# Mutations in a minibinder against a Pasteurellaceae FabA-like domain protein

The chosen site on this FabA-like domain protein from Pasteurellaceae mixes aliphatic and aromatic side chains with histidines, charged residues and backbone groups. A binder has to cover the nonpolar surface without stripping water from polar groups and leaving them unpaired.

Target sequence: MYNLASHQASEYLLHNAPMLLVDEILQVSDTHIEVKIEIDEKHQLFFNQAQQVPVWVSIELMAQAVGTWAGVQSKIKDNSQAQIGFLLGARQCKHFVSHYQMHEILRVYAHLLIQDQRMASFDVKIINSQNQVTAEGRLTTYQPDQNELGQLLNKE

Starting binder, 90 residues: SDFTLLAANFYNGTLYAHALLNADGKGYFITVIAEKDDDVYNVYAIIYLIKKDGKIYPTLLTDTIDADDVEDDEDLIEAVLEAIKEFLGL

Backbone model:
């Protein structure tokens, strides 16, 4: 486990309300991260009428766990701030529940499978407080450098 | 339009797509889920506006697309991207 100054995932992400959806880093290493989520008012953008979060939101929850891992790597390796990253793919996404309930405690796991230059792939899953897998998948990410980011934003 | 489709994957009848849109000097990163439900596709698009200050500004689009307007996977992708463009006023 790294010796982090902060275990708040927000310190390692570019996201803000209402799209900061993950809470606390529970564990992080060179190859994995575990983050905690309490379903609460910060997820309100995604609430249905019963204040439940539909399980398809899991893709973004898992992406933010991966983003948190990447932000930690940037801080540790270069003492640099979180960088913009893109999802290039979400494969083999499986949902085992339909919704998450208000105040449900979730743990999101991301495990690095391969990293090649600015691309990486992760196995990801979300586990509830009953140790049941609620969602899983494989995410591929791309983190452009500043020159590539400027070109992608098409500044003329 | 200046859409760059980064990925489109279909799994269990659900589309998962990721795209960049560059329009009117603005850059957007978009994640889309589209699920078929009877006669429609329910579309959920998480749209991040990327500003030059390095900050991202999120918006959520929810919409439906008439399944009768979609003949194949490519039609669905085009319909989804067009709905997003209309939502953004582009």

All structures here are computed, and each change in binding reflects a model's assessment of the variant's interface rather than a measurement.

The starting binder meets the target with five strands. The first two lie mainly against the target stretch from F86 to K94. The third reaches target W56, I59, F86 and L87, while the fourth and fifth cover a region that includes target H15, M19, L45, F46 and E60. Each candidate is made from, and compared with, the best design so far.

(1) For the binder in complex with the target, A17V is predicted to be a roughly affinity-neutral change. Neither alanine nor valine at this second-strand position makes steady contact with the target, so the added methyl groups presumably have no target surface to bury. The starting design is retained.

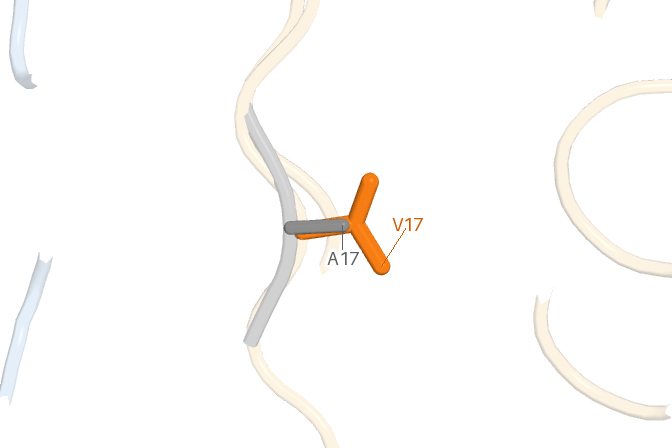
The A17V site, with no target residue near enough to draw; close-ups show the old side chain in gray, the new one in orange and target residues in blue. These views use one predicted model apiece and draw its polar contacts as dashes; the text counts only contacts that most of the models share.

(2) With Y44L and L60N together, predicted affinity for the target decreases. Beforehand, Y44 on the fourth strand rests against target W56, and L60 on the fifth against target L45 and F46. The variant cannot be placed reliably on the target. An amide may be a poor substitute for leucine on that nonpolar patch, but the two effects cannot be separated, and neither mutation is kept.

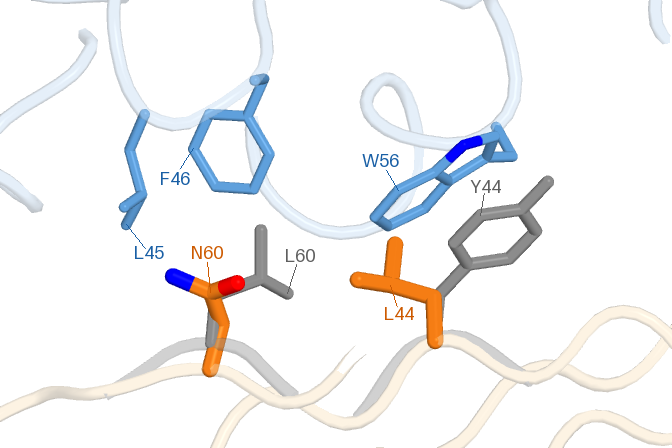
Y44L and L60N laid onto the earlier design's pose, with target L45, F46 and W56.

(3) K52V appears, in the model, to impair binding. The loop residue K52 lies against target K155, whereas the valine variant has no dependable bound arrangement. A short, branched side chain may lack the reach or the polar tip that this loop position needs. Lysine stays.

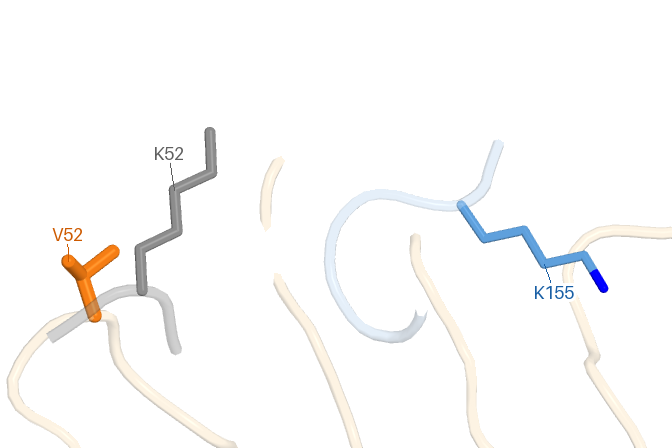
K52V with target K155.

(4) Following T31M, computed binding to the target is reduced. T31, on the third strand, only grazes target I59 and L87. The methionine variant's placement is uncertain, so crowding by the longer side chain is a possible explanation that the contacts cannot confirm. Threonine is retained.

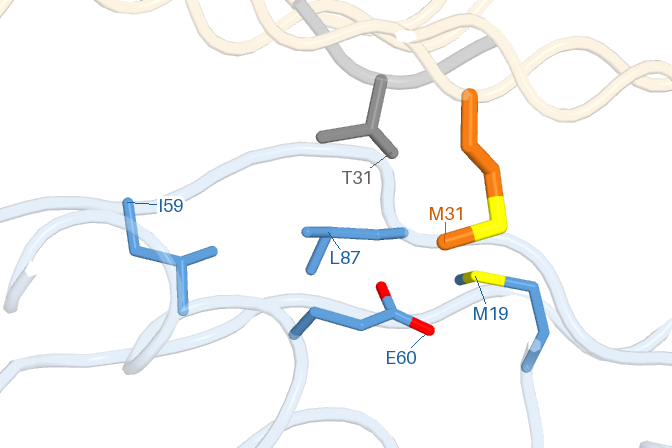
T31M with target M19, I59, E60 and L87.

(5) For Y16F, predicted binding goes down. Y16, on the second strand, sits against target I59 and C93, and the model finds no convincing complex once it becomes phenylalanine. Only the hydroxyl is removed, which suggests that this position needs a polar tip on its ring. The mutation is dropped.

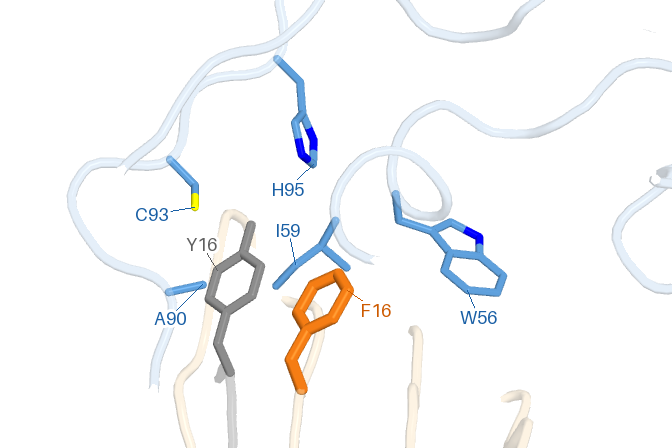
Y16F with target W56, I59, A90, C93 and H95.

(6) With Y44N, the modelled complex seems more tightly bound. Asparagine keeps the contact that tyrosine makes with target W56, and neighbouring binder I46 now reaches that tryptophan too. Farther away, binder N9 gains a hydrogen bond to target R91 and binder N22 meets target K155, while binder I56 leaves target L14. The smaller side chain may let the sheet settle more favorably. Y44N is carried forward in the new best design so far.

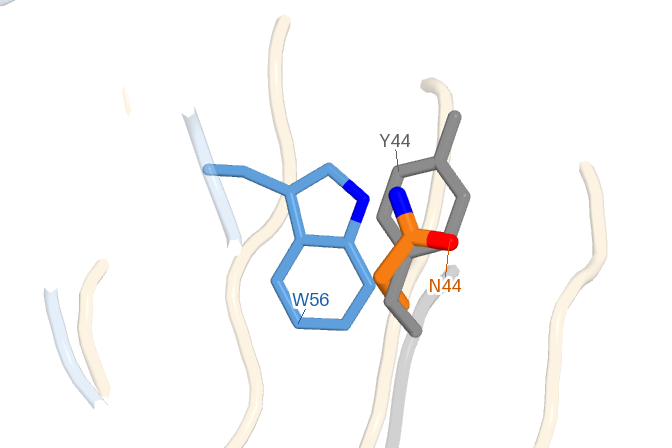
Y44N with target W56.

(7) For the bound complex, A7F is predicted to be a strongly affinity-reducing change. A7, on the first strand, only brushes target L88 and G89, whereas phenylalanine lies along target L87 through A90. However, binder N9 trades its hydrogen bond and packing with target R91 for a bond to the target A90 backbone, and binder Y11 loses target Q92. The ring probably gains its contacts by displacing the rest of the strand. Alanine stays.

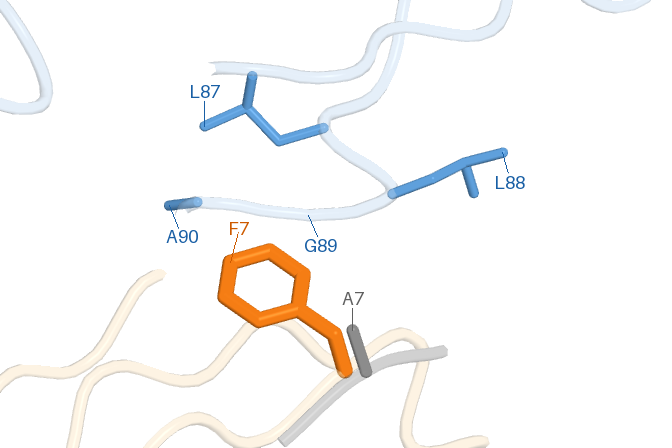
A7F with target L87, L88, G89 and A90.

(8) In the event of I50E, affinity is expected to fall sharply. I50, on the fourth strand, nestles against target F86 and L153, while glutamate keeps only a glancing contact with the latter. Binder F29 shifts from target L87 to I84 and L153, binder H18 loses target G89, and a hydrogen bond from binder Y16 to target H95 disappears. The likely cost is a carboxylate in nonpolar surroundings. Isoleucine is retained.

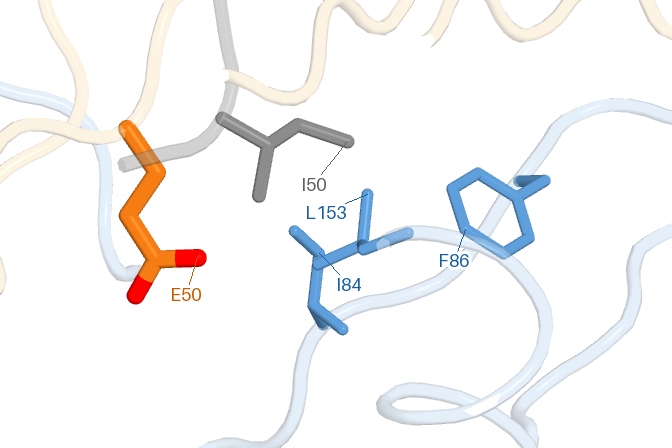
I50E with target I84, F86 and L153.

(9) Y48F appears to impair predicted binding. Y48, on the fourth strand, contacts target H15, M19 and E60 and hydrogen-bonds to that glutamate. Phenylalanine keeps only target M19, and binder L20, I46 and I56 also lose contacts. The hydroxyl plausibly satisfies the carboxylate while holding the ring in place. The mutation is not kept.

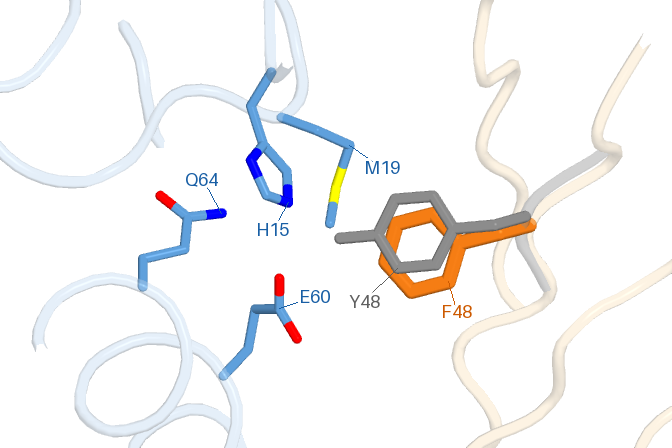
Y48F with target H15, M19, E60 and Q64.

(10) Following I33F, modelled binding is reduced. I33, on the third strand, touches target W56 and I59. Phenylalanine keeps the tryptophan but exchanges target I59 for H95, and binder N9 loses its hold on target R91. The ring may be too bulky to fit without shifting the sheet. Isoleucine stays.

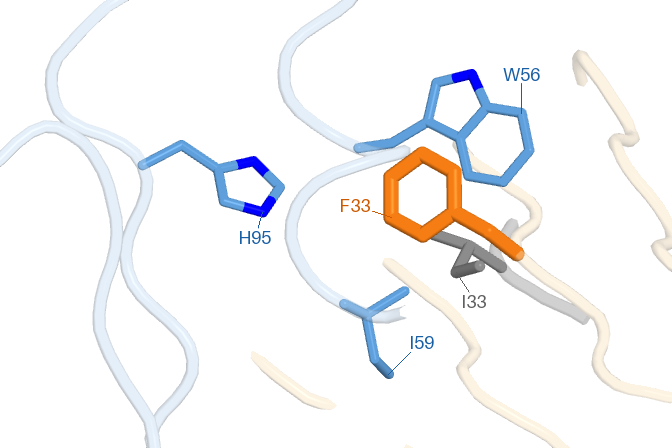
I33F with target W56, I59 and H95.

(11) For H18Y, computed binding goes down. Tyrosine preserves this second-strand position's contacts with target L87 and G89 and adds A90. Binder Y16 in turn loses target A90, binder Y48 loses its packing against target E60, and the bond from binder N9 to target R91 breaks. Although binder I56 regains target L14, the larger ring seems to disturb more than it adds. Histidine is retained.

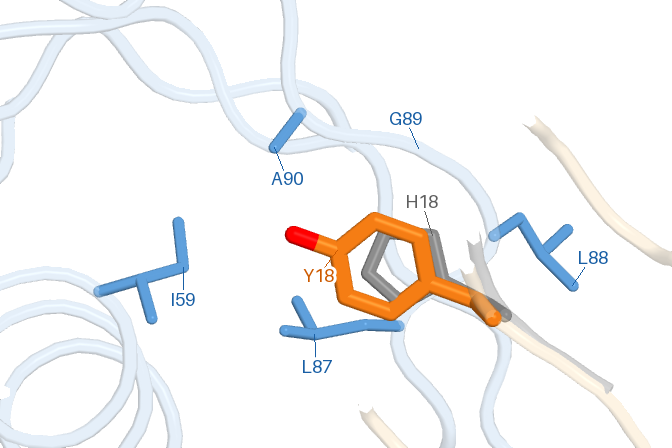
H18Y with target I59, L87, L88, G89 and A90.

(12) With I46R and Y48R, the predicted complex seems far more loosely bound. Before mutation, binder I46 contacts target M19, F46, W56 and E60, and binder Y48 hydrogen-bonds to the same glutamate. No reliable placement emerges for the variant. Arginine could in principle pair with target E60, but two long cations on the fourth strand probably suit this largely nonpolar patch poorly. Their separate effects are unknown, and both are discarded.

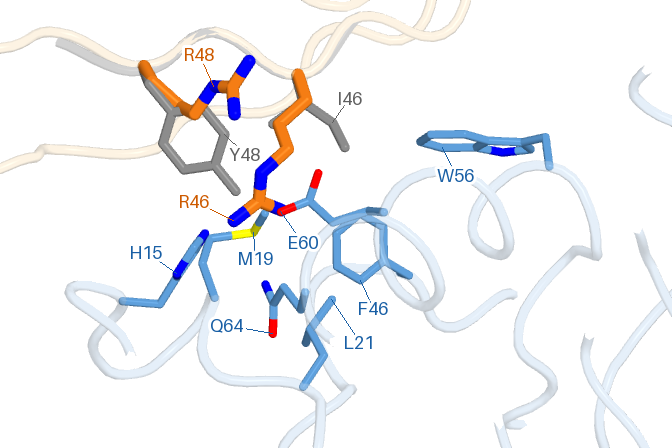
I46R and Y48R laid onto the earlier design's pose, with target H15, M19, F46, W56 and E60 among the residues drawn.

(13) For the binder on its target, N44W is computed to be a strongly affinity-reducing change. Both side chains contact target W56. With tryptophan, binder I56 gains target L14 and I84, but binder N9 and Y11 lose target R91 and Q92, respectively. Together with candidate 6, this suggests that a large aromatic at position 44 shifts the sheet at the first strand's expense. Asparagine stays.

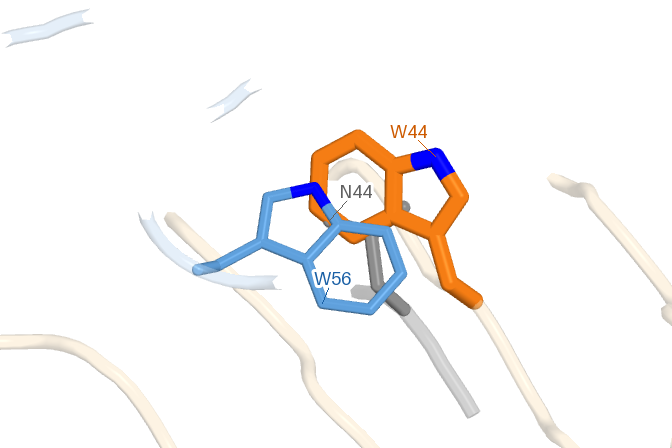
N44W with target W56.

(14) In the event of Y16E with I33V, affinity is expected to decrease greatly. Glutamate keeps target I59 and A90 and bonds to the latter's backbone, but lacks tyrosine's contact with target C93 and hydrogen bond to target H95. Valine loses target I59 and scarcely reaches W56. Binder H18 gains a bond to the target L87 backbone, while the first strand loses packing against target R91, Q92 and K94. Shrinking both residues may leave this region underfilled, though neither is tested alone. The pair is dropped.

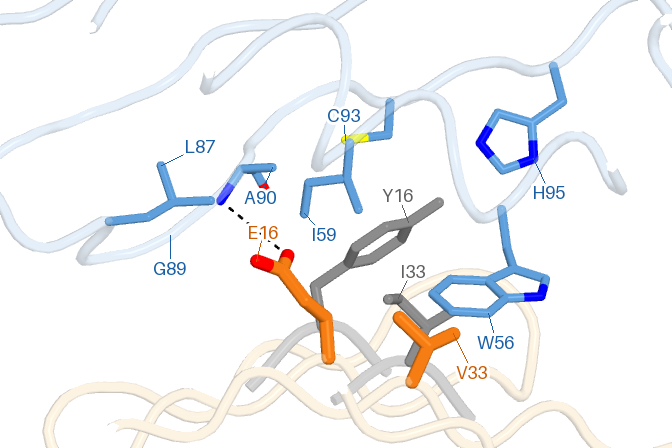
Y16E and I33V with target W56, I59, L87, G89, A90, C93 and H95.

(15) A7T with L60M appears, in the model, to weaken binding. Threonine makes fuller contact than alanine with target L88 and G89 and hydrogen-bonds to that leucine's backbone. Methionine retains target F46 and W56 but loses L45. Binder Y16 and P58 also lose target A90 and P18, respectively. The new bond apparently fails to offset these losses, and either mutation could be responsible. Neither is kept.

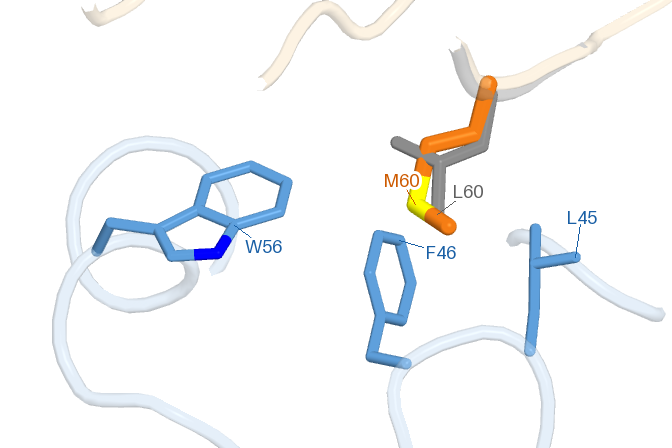
L60M with target L45, F46 and W56.

(16) Following Y11N and I33F, predicted binding is reduced. Y11, on the first strand, spans target Q92, C93 and K94, whereas asparagine makes no lasting contact. Binder F33 again exchanges target I59 for H95. Because I33F is unfavorable alone, the cost of losing the tyrosine remains unresolved. Both mutations are discarded.

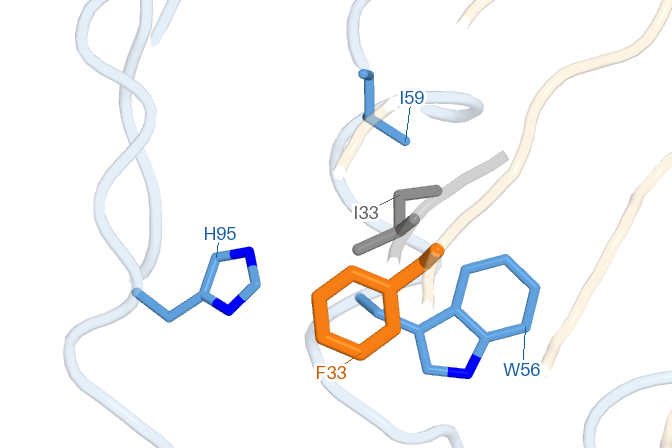
I33F with target W56, I59 and H95.

(17) For L60V, modelled binding goes up. Valine touches target L45, F46 and W56 just as leucine does, and binder N44 gains a hydrogen bond to that tryptophan. Valine is compact and favors strands, so it may preserve the nonpolar contact while letting the adjacent strand approach. L60V joins Y44N in the best design so far.

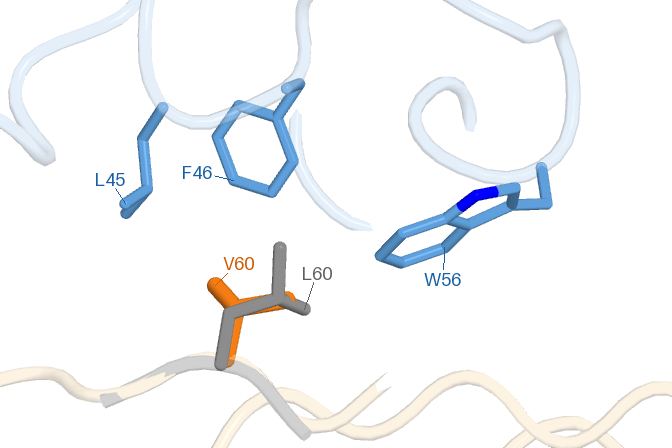
L60V with target L45, F46 and W56.

(18) With G27L and I33V, the computed complex seems more tightly bound. G27, on the third strand, hardly reaches target L153, whereas leucine lies against both L152 and L153. Valine keeps target W56 but gives up I59. Binder K52 now contacts target L153, which binder N22 releases, and hydrogen-bonds to target N154, while binder N9 gains target A90. Covering the target's helical leucines is a plausible source of the gain, but neither mutation is isolated. Both are carried forward.

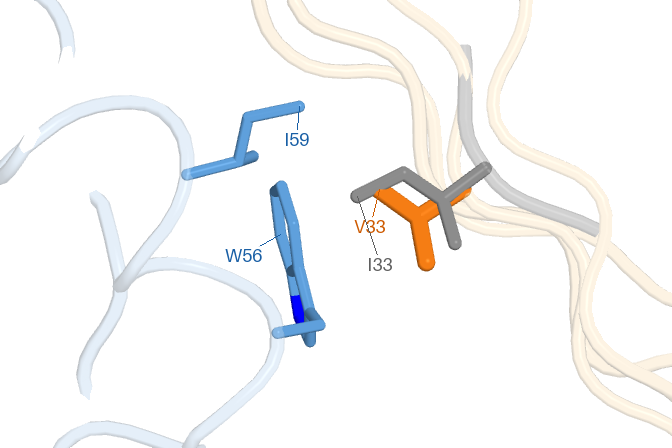
I33V with target W56 and I59.

The best design overall carries G27L, I33V, Y44N and L60V. It is predicted to bind far better than the starting design, and its interface is modelled with confidence.

Final sequence: SDFTLLAANFYNGTLYAHALLNADGKLYFITVVAEKDDDVYNVNAIIYLIKKDGKIYPTVLTDTIDADDVEDDEDLIEAVLEAIKEFLGL

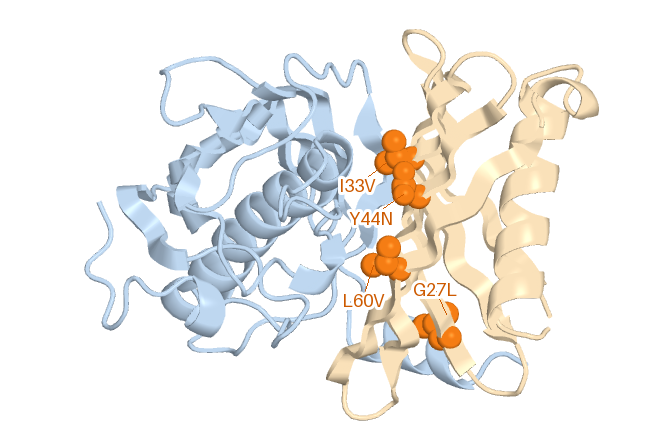
The whole final complex, with the target in pale blue, the binder in pale orange and side chains that differ from the start as orange spheres.

For this target, the predictions favor a sheet that covers two nonpolar regions. Binder I46, P58 and V60 supply compact hydrophobic side chains for the patch formed by target M19, L45, F46 and W56. Binder L20, L27, F29 and I50 cover the surface around target F86, L152 and L153. Tyrosine is preferred to phenylalanine at binder positions 16 and 48, where it combines packing with hydrogen bonds, the first to target H95 and the second to target H15 and E60. Histidine at binder position 18 and lysine at 52 fare better than the replacements tried, and binder N9 and Y11 cover the target stretch from A90 to K94.

Modest size is favored elsewhere on the binder: alanine at 7, threonine at 31, isoleucine or valine at 33, and asparagine at 44. The predictions argue against aromatic rings at 7, 33 and 44, glutamate at 50, and paired arginines at 46 and 48. They also caution against enlarging a side chain for local contacts when doing so costs contacts elsewhere across the sheet.